# Changing a minibinder against a clostridial transglutaminase-like protein

The target was a transglutaminase-like superfamily protein from Clostridia, possibly a single domain of it.

Target sequence: MSLGRYFYRYTYLGKQEIRLAVGENGDRAVVYVQCDDPHQAVIQHRQTEDRLYDIVAEGAYMSEREKALFFYEWVYSQVEYDTELKRKTVYEAVMEGRSVCWGHVSAYLMLCRMVGMDCEQVYGGGHAWNRVWIDGGWKHCDITWDKSTGLGRW

Starting binder sequence: MVKELAITLNVNSIFELPSEIAEALEKLGKKFKNFKVDDFTDKTDDGEIRIRVEKDDDGEFVLRL

Predicted structure:
């Protein structure tokens, strides 16, 4: 079952609320989520998923640890960093091969979710990366940082 | 006094939702020195969408779908 299909059905029903408690004094933030063109969103998700299925299939017999590294290497090699600082979507990362950190993070997240692995986004200081649950612990996975610094992969 | 701040996000994919929420929370964090994030559950016709957002002691947001 595709998370994109849940998103499509979710957004056709109108705005959805995400309620957050902020600060120590009981203040709240309400985030309304909507999609202006849900038909296009579903088409783009399907195209993205179809392209990523080839990668999932190539890794089908790998262990979770091997898959996590394989997906890291795929995103690292196939998605260029967008020096125009404009492209942030998973569609742009996967289908056009270029994004800022958000597109890299979303592509890695989608790959992990397609194989049932626990993966989360981490955000701090204007930067986003992933963490993935492997061997009983969270491993941080920061593809764009690794590219920019030349520090060790993985 | 309790205040409520509202932000509307337009996203094309559920996989972009964590990044859009994280950017929104960063704006709110500039107005408040500390914040807690509660788990949310938004439901659809055939399922449950759960989003967890935390800010840890190191200032990092952890987002889960």
């Amino acid at each position: 079952m595709s998370l994109g299909r849940y998103f499509y059905r979710y957004t056709y029903l109108g705005k959805q609320e995400i309620r957050l408690a902020v600060g120590e004094n009981g203040d709240r933030a309400v985030v309304y989520v909507q999609c202006d063109d849900p038909h296009q969103a579903v088409i783009q998700h399907r195209q993205t998923e179809d392209r990523l299925y080839d990668i999932v299939a190539e890794g089908a017999y790998m262990s979770e640890r091997e898959k996590a590294l394989f997906f890291y290497e795929w995103v690292y090699s196939q998605v260029e960093y967008d020096t125009e600082l404009k492209r942030k979507t998973v569609y742009e990362a996967v289908m056009e091969g270029r994004s800022v950190c958000w597109g890299h993070v979303s592509a890695y997240l989608m790959l992990c979710r397609m194989v049932g692995m626990d993966c989360e986004q981490v955000y701090g200081g204007g930067h986003a990366w992933n963490r993935v649950w492997i061997d009983g612990g969270w491993k941080h996975c920061d593809i764009t940082w690794d590219k920019s610094t030349g520090l060790g992969r993985w | 006094m309790v205040k409520e701040l509202a932000i509307t996000l337009n996203v094309n994919s559920i996989f972009e939702l964590p990044s859009e929420i994280a950017e929104a929370l960063e704006k709110l964090g500039k107005k408040f020195k500390n914040f807690k994030v509660d788990d949310f559950t938004d439901k659809t016709d055939d399922g449950e969408i759960r989003i967890r957002v935390e800010k840890d002691d190191d200032g990092e947001f952890v987002l889960r779908l």

All structures and binding effects here are computational predictions, not experimental measurements.

## S19T/F32K

The predicted outcome of S19T/F32K, compared with the starting sequence, was a wash. The changes added a methyl group in the binder's first helix and replaced a loop aromatic with lysine. Neither design could be placed reliably on the target, and the starting sequence remained the parent.

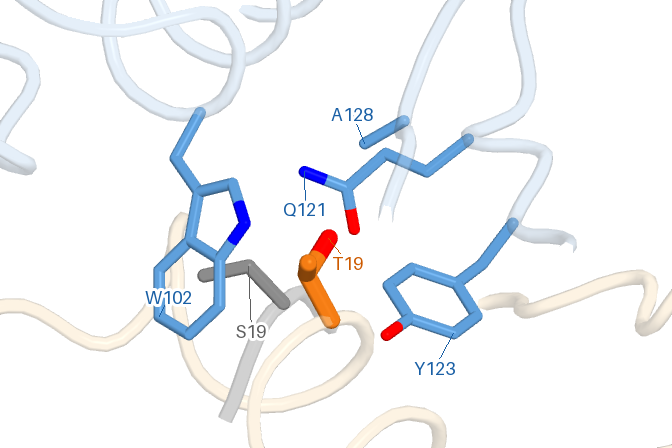
S19T near target W102, Q121 and Y123, with the old side chain gray, the new one orange and target residues blue. Throughout, dashed lines are the polar contacts of just the one model drawn; a bond that most other predictions lack is treated as absent in the text.

## I21L/N34G/V62R

I21L/N34G/V62R was predicted to be neutral for binding. The changes lay in the binder's first helix, a loop and the fourth strand, respectively. With the binding position still uncertain, there were no contacts to interpret, and the parent sequence stayed.

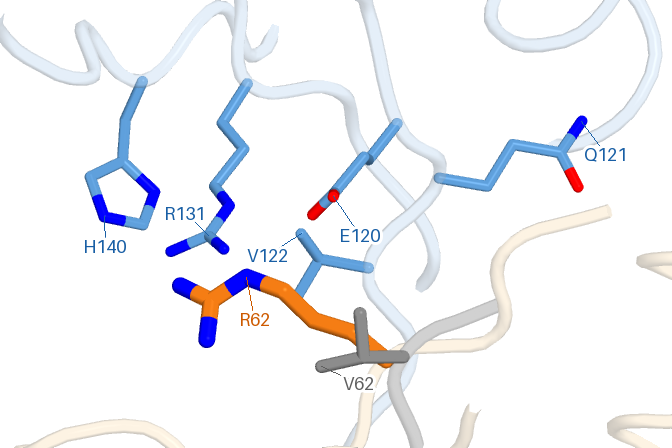
V62R near target E120, V122 and R131.

## K3N/E20R/F40I

K3N/E20R/F40I was expected to make binding neither stronger nor weaker. Removing a charge from the first strand, reversing one in the first helix and shrinking a second-strand side chain still gave no dependable complex. The changes were dropped.

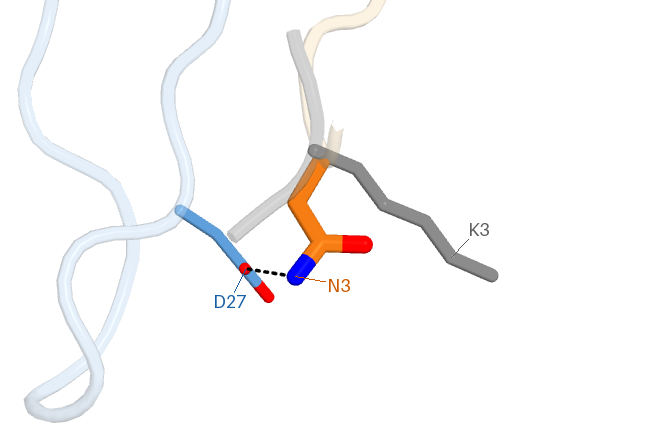
K3N near target D27.

## L5E/F32Y

L5E/F32Y brought a predicted gain and became the parent sequence. A defined complex appeared, with E5 in the binder's first strand forming backbone hydrogen bonds to target R28 and V30, and the binder's loop residue Y32 resting against target G23. Such strand pairing does not require glutamate, so these contacts did not reveal which change mattered.

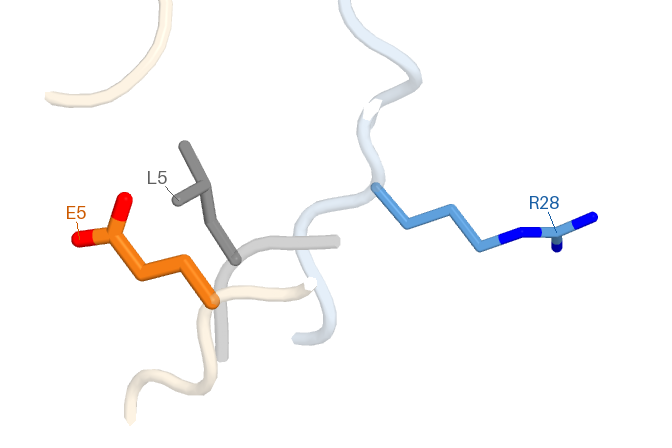
L5E near target R28.

## I14A/G47I/V53D

I14A/G47I/V53D was predicted to be detrimental to binding and was discarded. Binder I14, in the first helix, had grazed target Y6 and F7, while G47 in the third strand had grazed Y6. The variant no longer docked convincingly. Binder V53 had lacked a consistent target contact, so a charge there may instead have disturbed the binder's own fold.

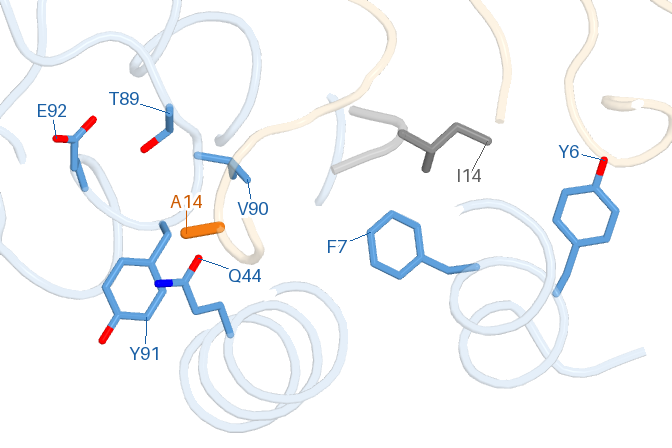
I14A near target Y6 and F7, with the variant overlaid on the earlier design's pose.

## F15M/F40D/L63K

F15M/F40D/L63K was expected to weaken binding and was not kept. Binder F15, in the first helix, had nestled against target H45, L109, M110 and R113, and F40 against target Y10 and I18. In the fourth strand, binder L63 had paired its backbone with target Q121. No reliable complex remained, plausibly because both aromatic rings had been removed from largely nonpolar surfaces.

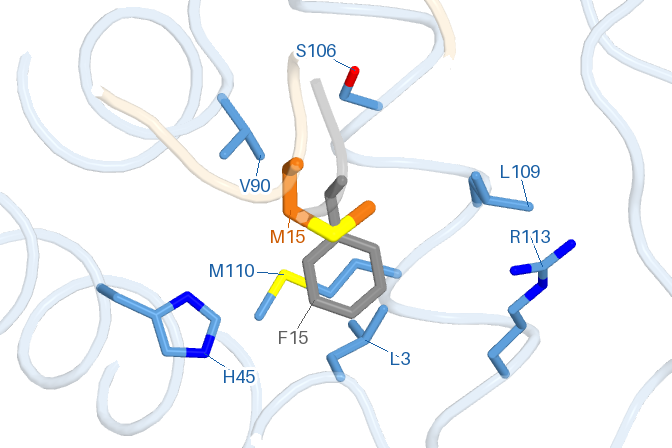
F15M near target H45, L109, M110 and R113.

## E16L/V62K

Against the parent sequence, E16L/V62K was a large predicted loss and was dropped. Binder E16, in the first helix, had touched target T89 and hydrogen-bonded to the backbone of V90, a bond that leucine's side chain cannot make. Binder V62 had lain against target E120 and R131. The binding position became uncertain, with the missing polar group one possible cause.

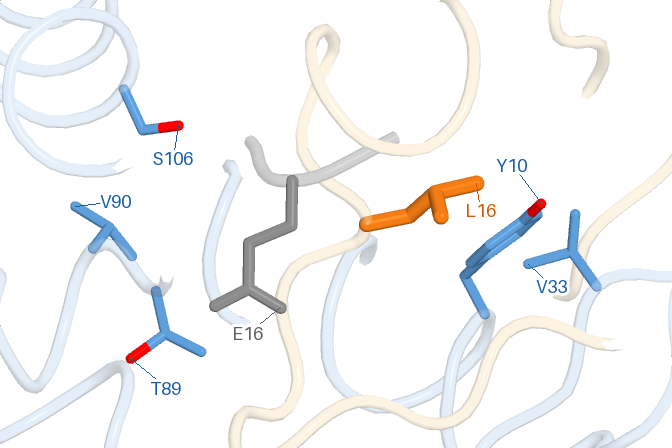
E16L near target T89 and V90, with the variant overlaid on the earlier design's pose.

## E16D

E16D alone was predicted to benefit binding and was carried forward. Aspartate kept the contact with target T89 and the bond to the V90 backbone, adding packing on V90 and a hydrogen bond to S106. Elsewhere, binder E60 reached target W129, and binder L65 reached target L109. The shorter side chain probably seated the same carboxylate more snugly.

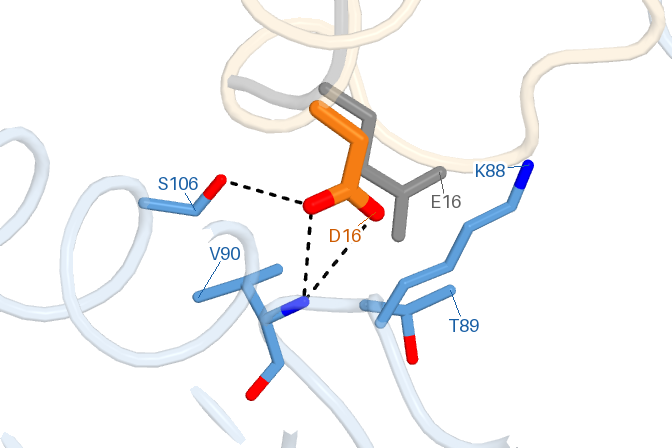
E16D near target T89, V90 and S106.

## D16F/L65Y

D16F/L65Y was expected to make binding much weaker, and the parent sequence stayed. Phenylalanine could not reproduce aspartate's hydrogen bonds to target V90 and S106. At the binder's end, L65 had touched target L109 and bonded through its backbone to R113. As with E16L/V62K, a hydrophobic residue at position 16 accompanied the loss of a defined complex, though L65Y may have contributed.

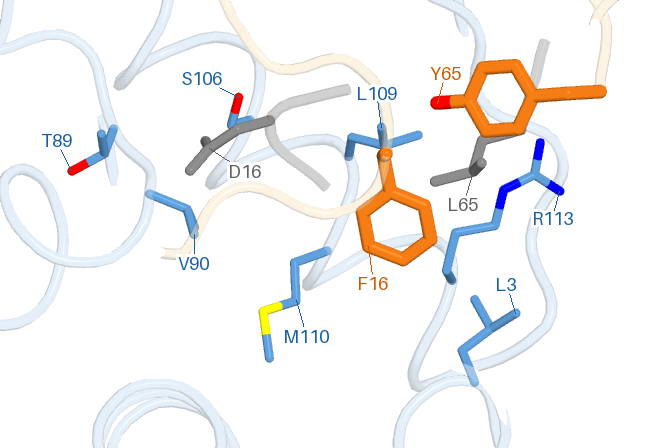
D16F/L65Y near target V90, S106, L109 and R113, with the variant overlaid on the earlier design's pose.

## E5V/F15Y/R64K

E5V/F15Y/R64K made little predicted difference and was not adopted. Binder V5 kept the backbone bonds to target R28 and V30, suggesting that glutamate was dispensable there. Binder Y15 retained packing on target L109, M110 and R113 but not L3. In the fourth strand, K64 kept arginine's salt bridge to target E120, losing both the bridge to D118 and the nearness to like-charged R113, effects that may have offset each other.

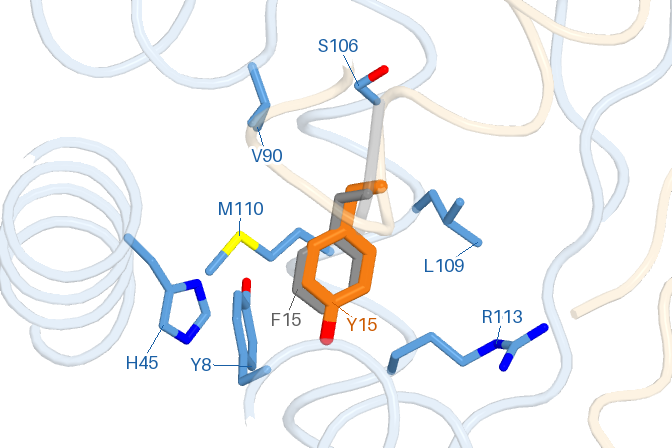
F15Y near target L109, M110 and R113.

## V11K/N34T

V11K/N34T was predicted to be highly detrimental and was discarded. Binder V11, in the first strand, had packed on target V33 and paired its backbone with Q34, while the binder's N34 had hydrogen-bonded to target E24. The variant had no settled position. Lysine may have been a poor fit against nonpolar V33, but its effect could not be separated from that of N34T.

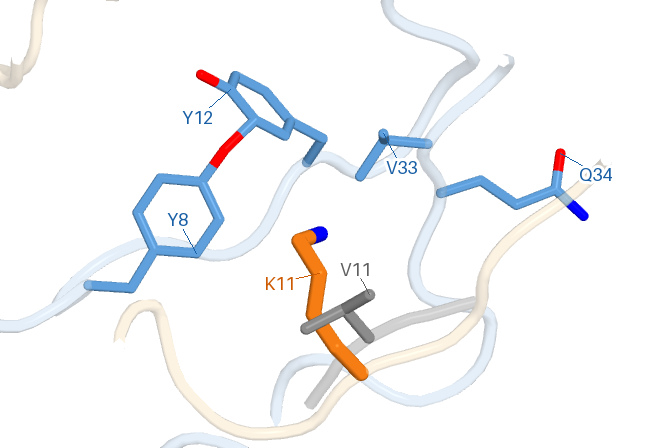
V11K near target V33 and Q34.

## I14V/F15Y/P18L

I14V/F15Y/P18L, all in the first helix, was expected to strengthen binding and became the parent sequence. Binder V14 touched target L3 as well as F7. Y15 exchanged packing on target R113 for V90 and added a backbone bond to Q121, while L18 reached target W102 as well as Q121.

Replacing proline may have steadied the helix while enlarging its nonpolar face. F15Y had already appeared in a neutral variant, which hinted that the other changes mattered.

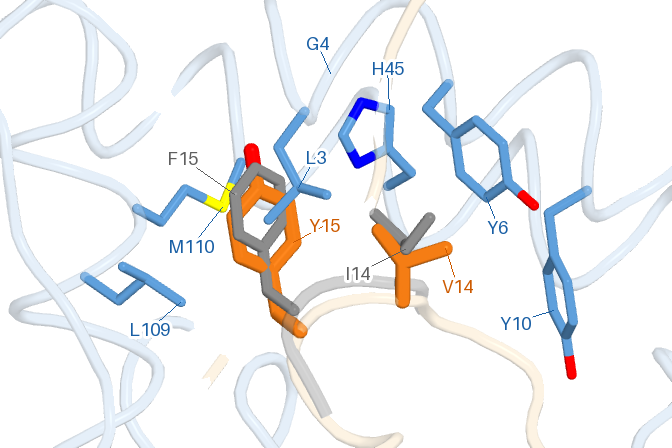
F15Y and I14V near target L3, L109 and M110.

## S19G/E60T

S19G/E60T gave a predicted gain over the parent sequence and was kept. Binder S19 had packed on target W102, whereas glycine only brushed W102 and Q121. In the fourth strand, a light contact with target G125 gave way to light contacts with V122, Y123 and G124. Meanwhile, binder E23 gained a hydrogen bond to target W102 and packing on Y123, so the smaller residues may have let the helix settle differently.

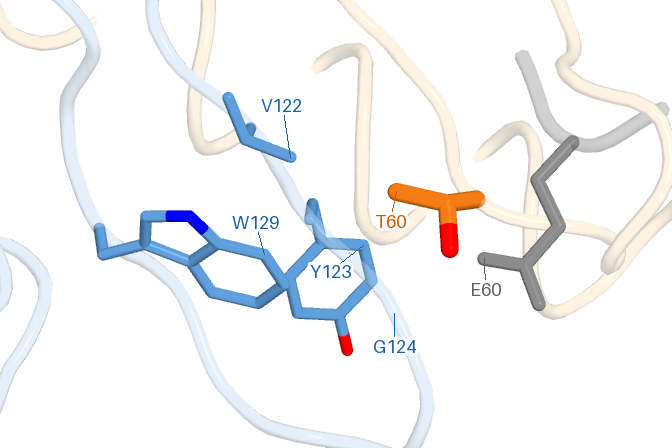
E60T near target V122, Y123 and G124, with the old binder overlaid on the new pose.

## D45L/I49V

D45L/I49V was predicted to harm binding and was dropped. The binder's loop residue L45 made a new contact with target L13. However, third-strand I49 had packed on target Y6 and Y10, and the shorter valine only skimmed Y6. Binder Y15 also lost its contact with target R113, and binder I51 with target I18. The lost packing may have outweighed the additions.

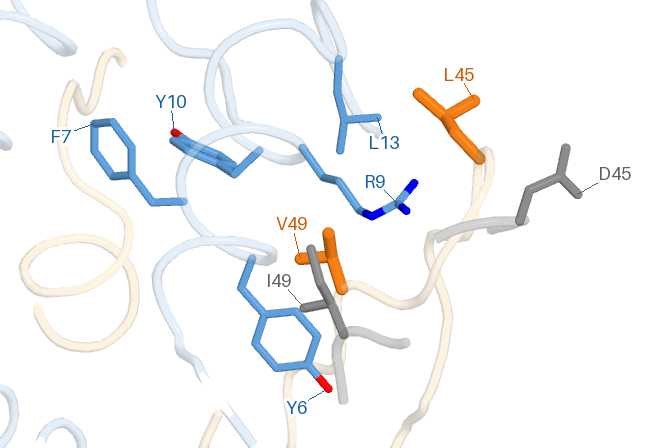
I49V and D45L near target Y6, Y10 and L13.

## E4A/T8Y/L25Y

E4A/T8Y/L25Y was expected to make binding stronger and was carried forward. In the first strand, A4 had less contact with target R28, while Y8 traded threonine's contacts with target K15 and Q34 for packing on target Y32. In the first helix, Y25 lay against target L20, where leucine had only grazed V22.

The broad rings plausibly covered more surface. Binder N12 also gained a hydrogen bond to target Q44, although D16 lost its bond to target S106, which suggested that bond was not essential.

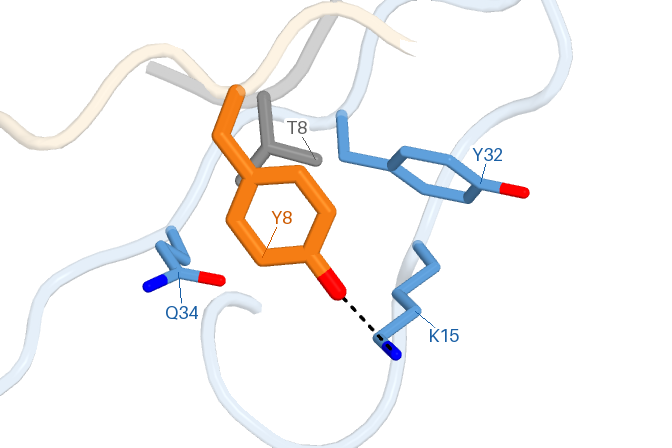
T8Y near target K15, Y32 and Q34.

## K3D/E23D/T44E

K3D/E23D/T44E produced a large predicted loss and was not kept. Binder K3 had made backbone bonds with target D27 and R28, but aspartate only brushed R28, perhaps repelled by D27. In the first helix, D23 kept the salt bridge to target K88 but lost glutamate's hydrogen bond to W102 and its packing on W102 and Y123, probably for lack of reach. Second-strand position 44 had no lasting target contact in either design.

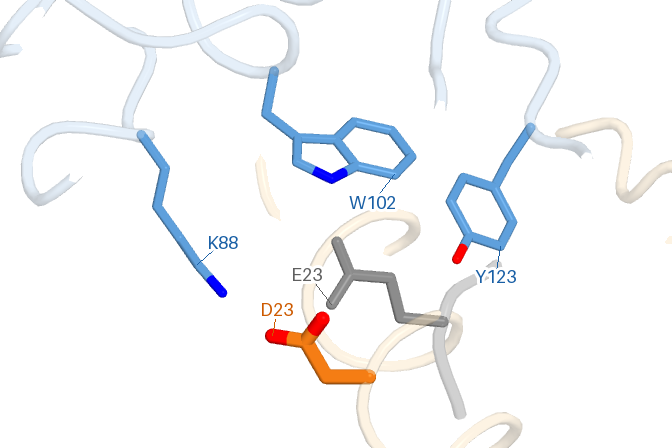
E23D near target K88, W102 and Y123.

## D16N/D46W

D16N/D46W was predicted to be very detrimental to binding and was discarded. Binder N16 still touched target T89 but lost the bond to the V90 backbone, and neighboring Y15 lost its backbone bond to target S106. The binder's loop residue W46 added target R5 to the existing R9 contact, but gave up a negative charge beside these arginines. Losing either carboxylate could have mattered.

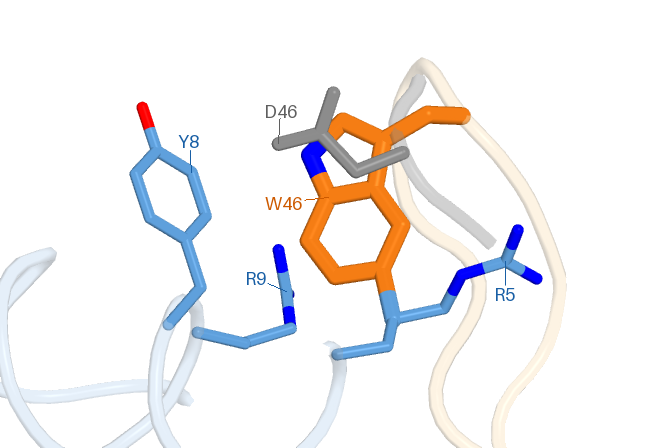
D46W near target R5 and R9, with the old binder overlaid on the new pose.

## Y8T/L9I/V62R

Y8T/L9I/V62R was expected to leave binding about the same, so the parent sequence stayed. Binder T8 touched target Q34 instead of Y32, and I9 preserved leucine's packing on target V31 and V33 and its backbone bonds to Y32 and Q34. Binder R62 touched target V122 and sat near like-charged R131, while R64 lost its salt bridge to target E120.

This tolerance suggested that tyrosine at position 8 was optional, and that E16L had been the likelier problem in E16L/V62K.

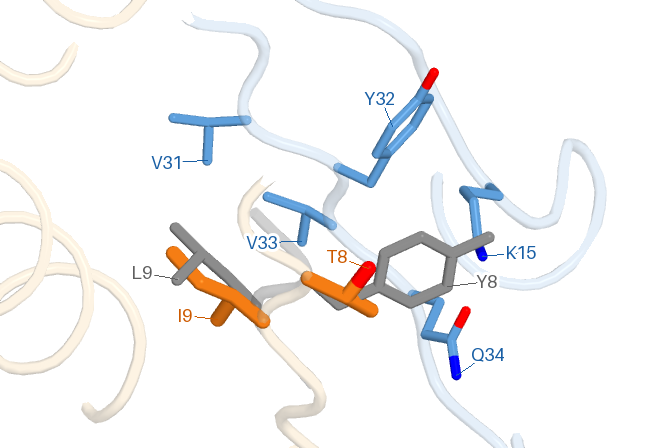
L9I and Y8T near target V31, Y32, V33 and Q34.

## What the target wants from a binder

The best design combined L5E/F32Y, E16D, I14V/F15Y/P18L, S19G/E60T and E4A/T8Y/L25Y. It was predicted to bind far better than the starting sequence, through a confidently modelled interface.

Final binder sequence: MVKAEAIYLNVNSVYDLLGEIAEAYEKLGKKYKNFKVDDFTDKTDDGEIRIRVEKDDDGTFVLRL

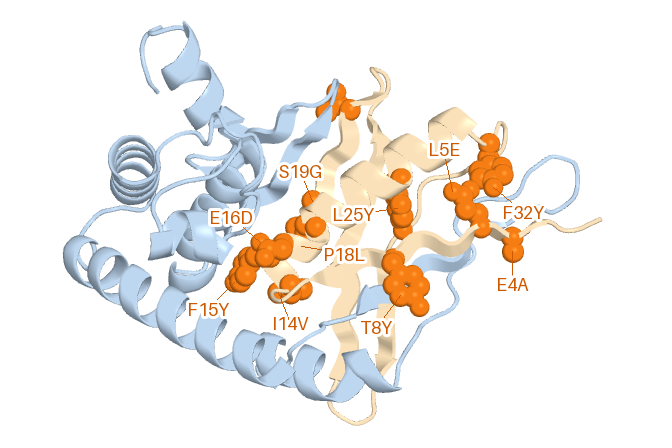
The whole final complex, with the target pale blue, the binder pale orange and side chains that differ from the start shown as orange spheres.

The predictions favored backbone pairing along two target strands. Binder positions 3, 5, 7, 9 and 11 paired with target R28, V30, Y32 and Q34, while positions 61 and 63 paired with target Y123 and Q121. Side chains could vary at 5 and 8, but nonpolar residues suited 9 and 11 near target V31 and V33.

In the binder's first helix, the predictions favored an aromatic ring at 15 against target L109, M110 and R113. Position 16 preferred a carboxylate bonding to the target V90 backbone, with aspartate ahead of glutamate in the only single-change comparison. Position 23 appeared to need glutamate's length to reach target K88, W102 and Y123 together. Binder L18, G19 and Y25 arrived in improved combinations, while F40 and I49 supplied nonpolar packing on target I18 and Y6, respectively.

The predictions argued against removing the charge at binder position 16, shortening 23 or 49, and placing aspartate at 3 or 40 or lysine at 11. Each of these came with other changes, so the individual cautions remain inferences.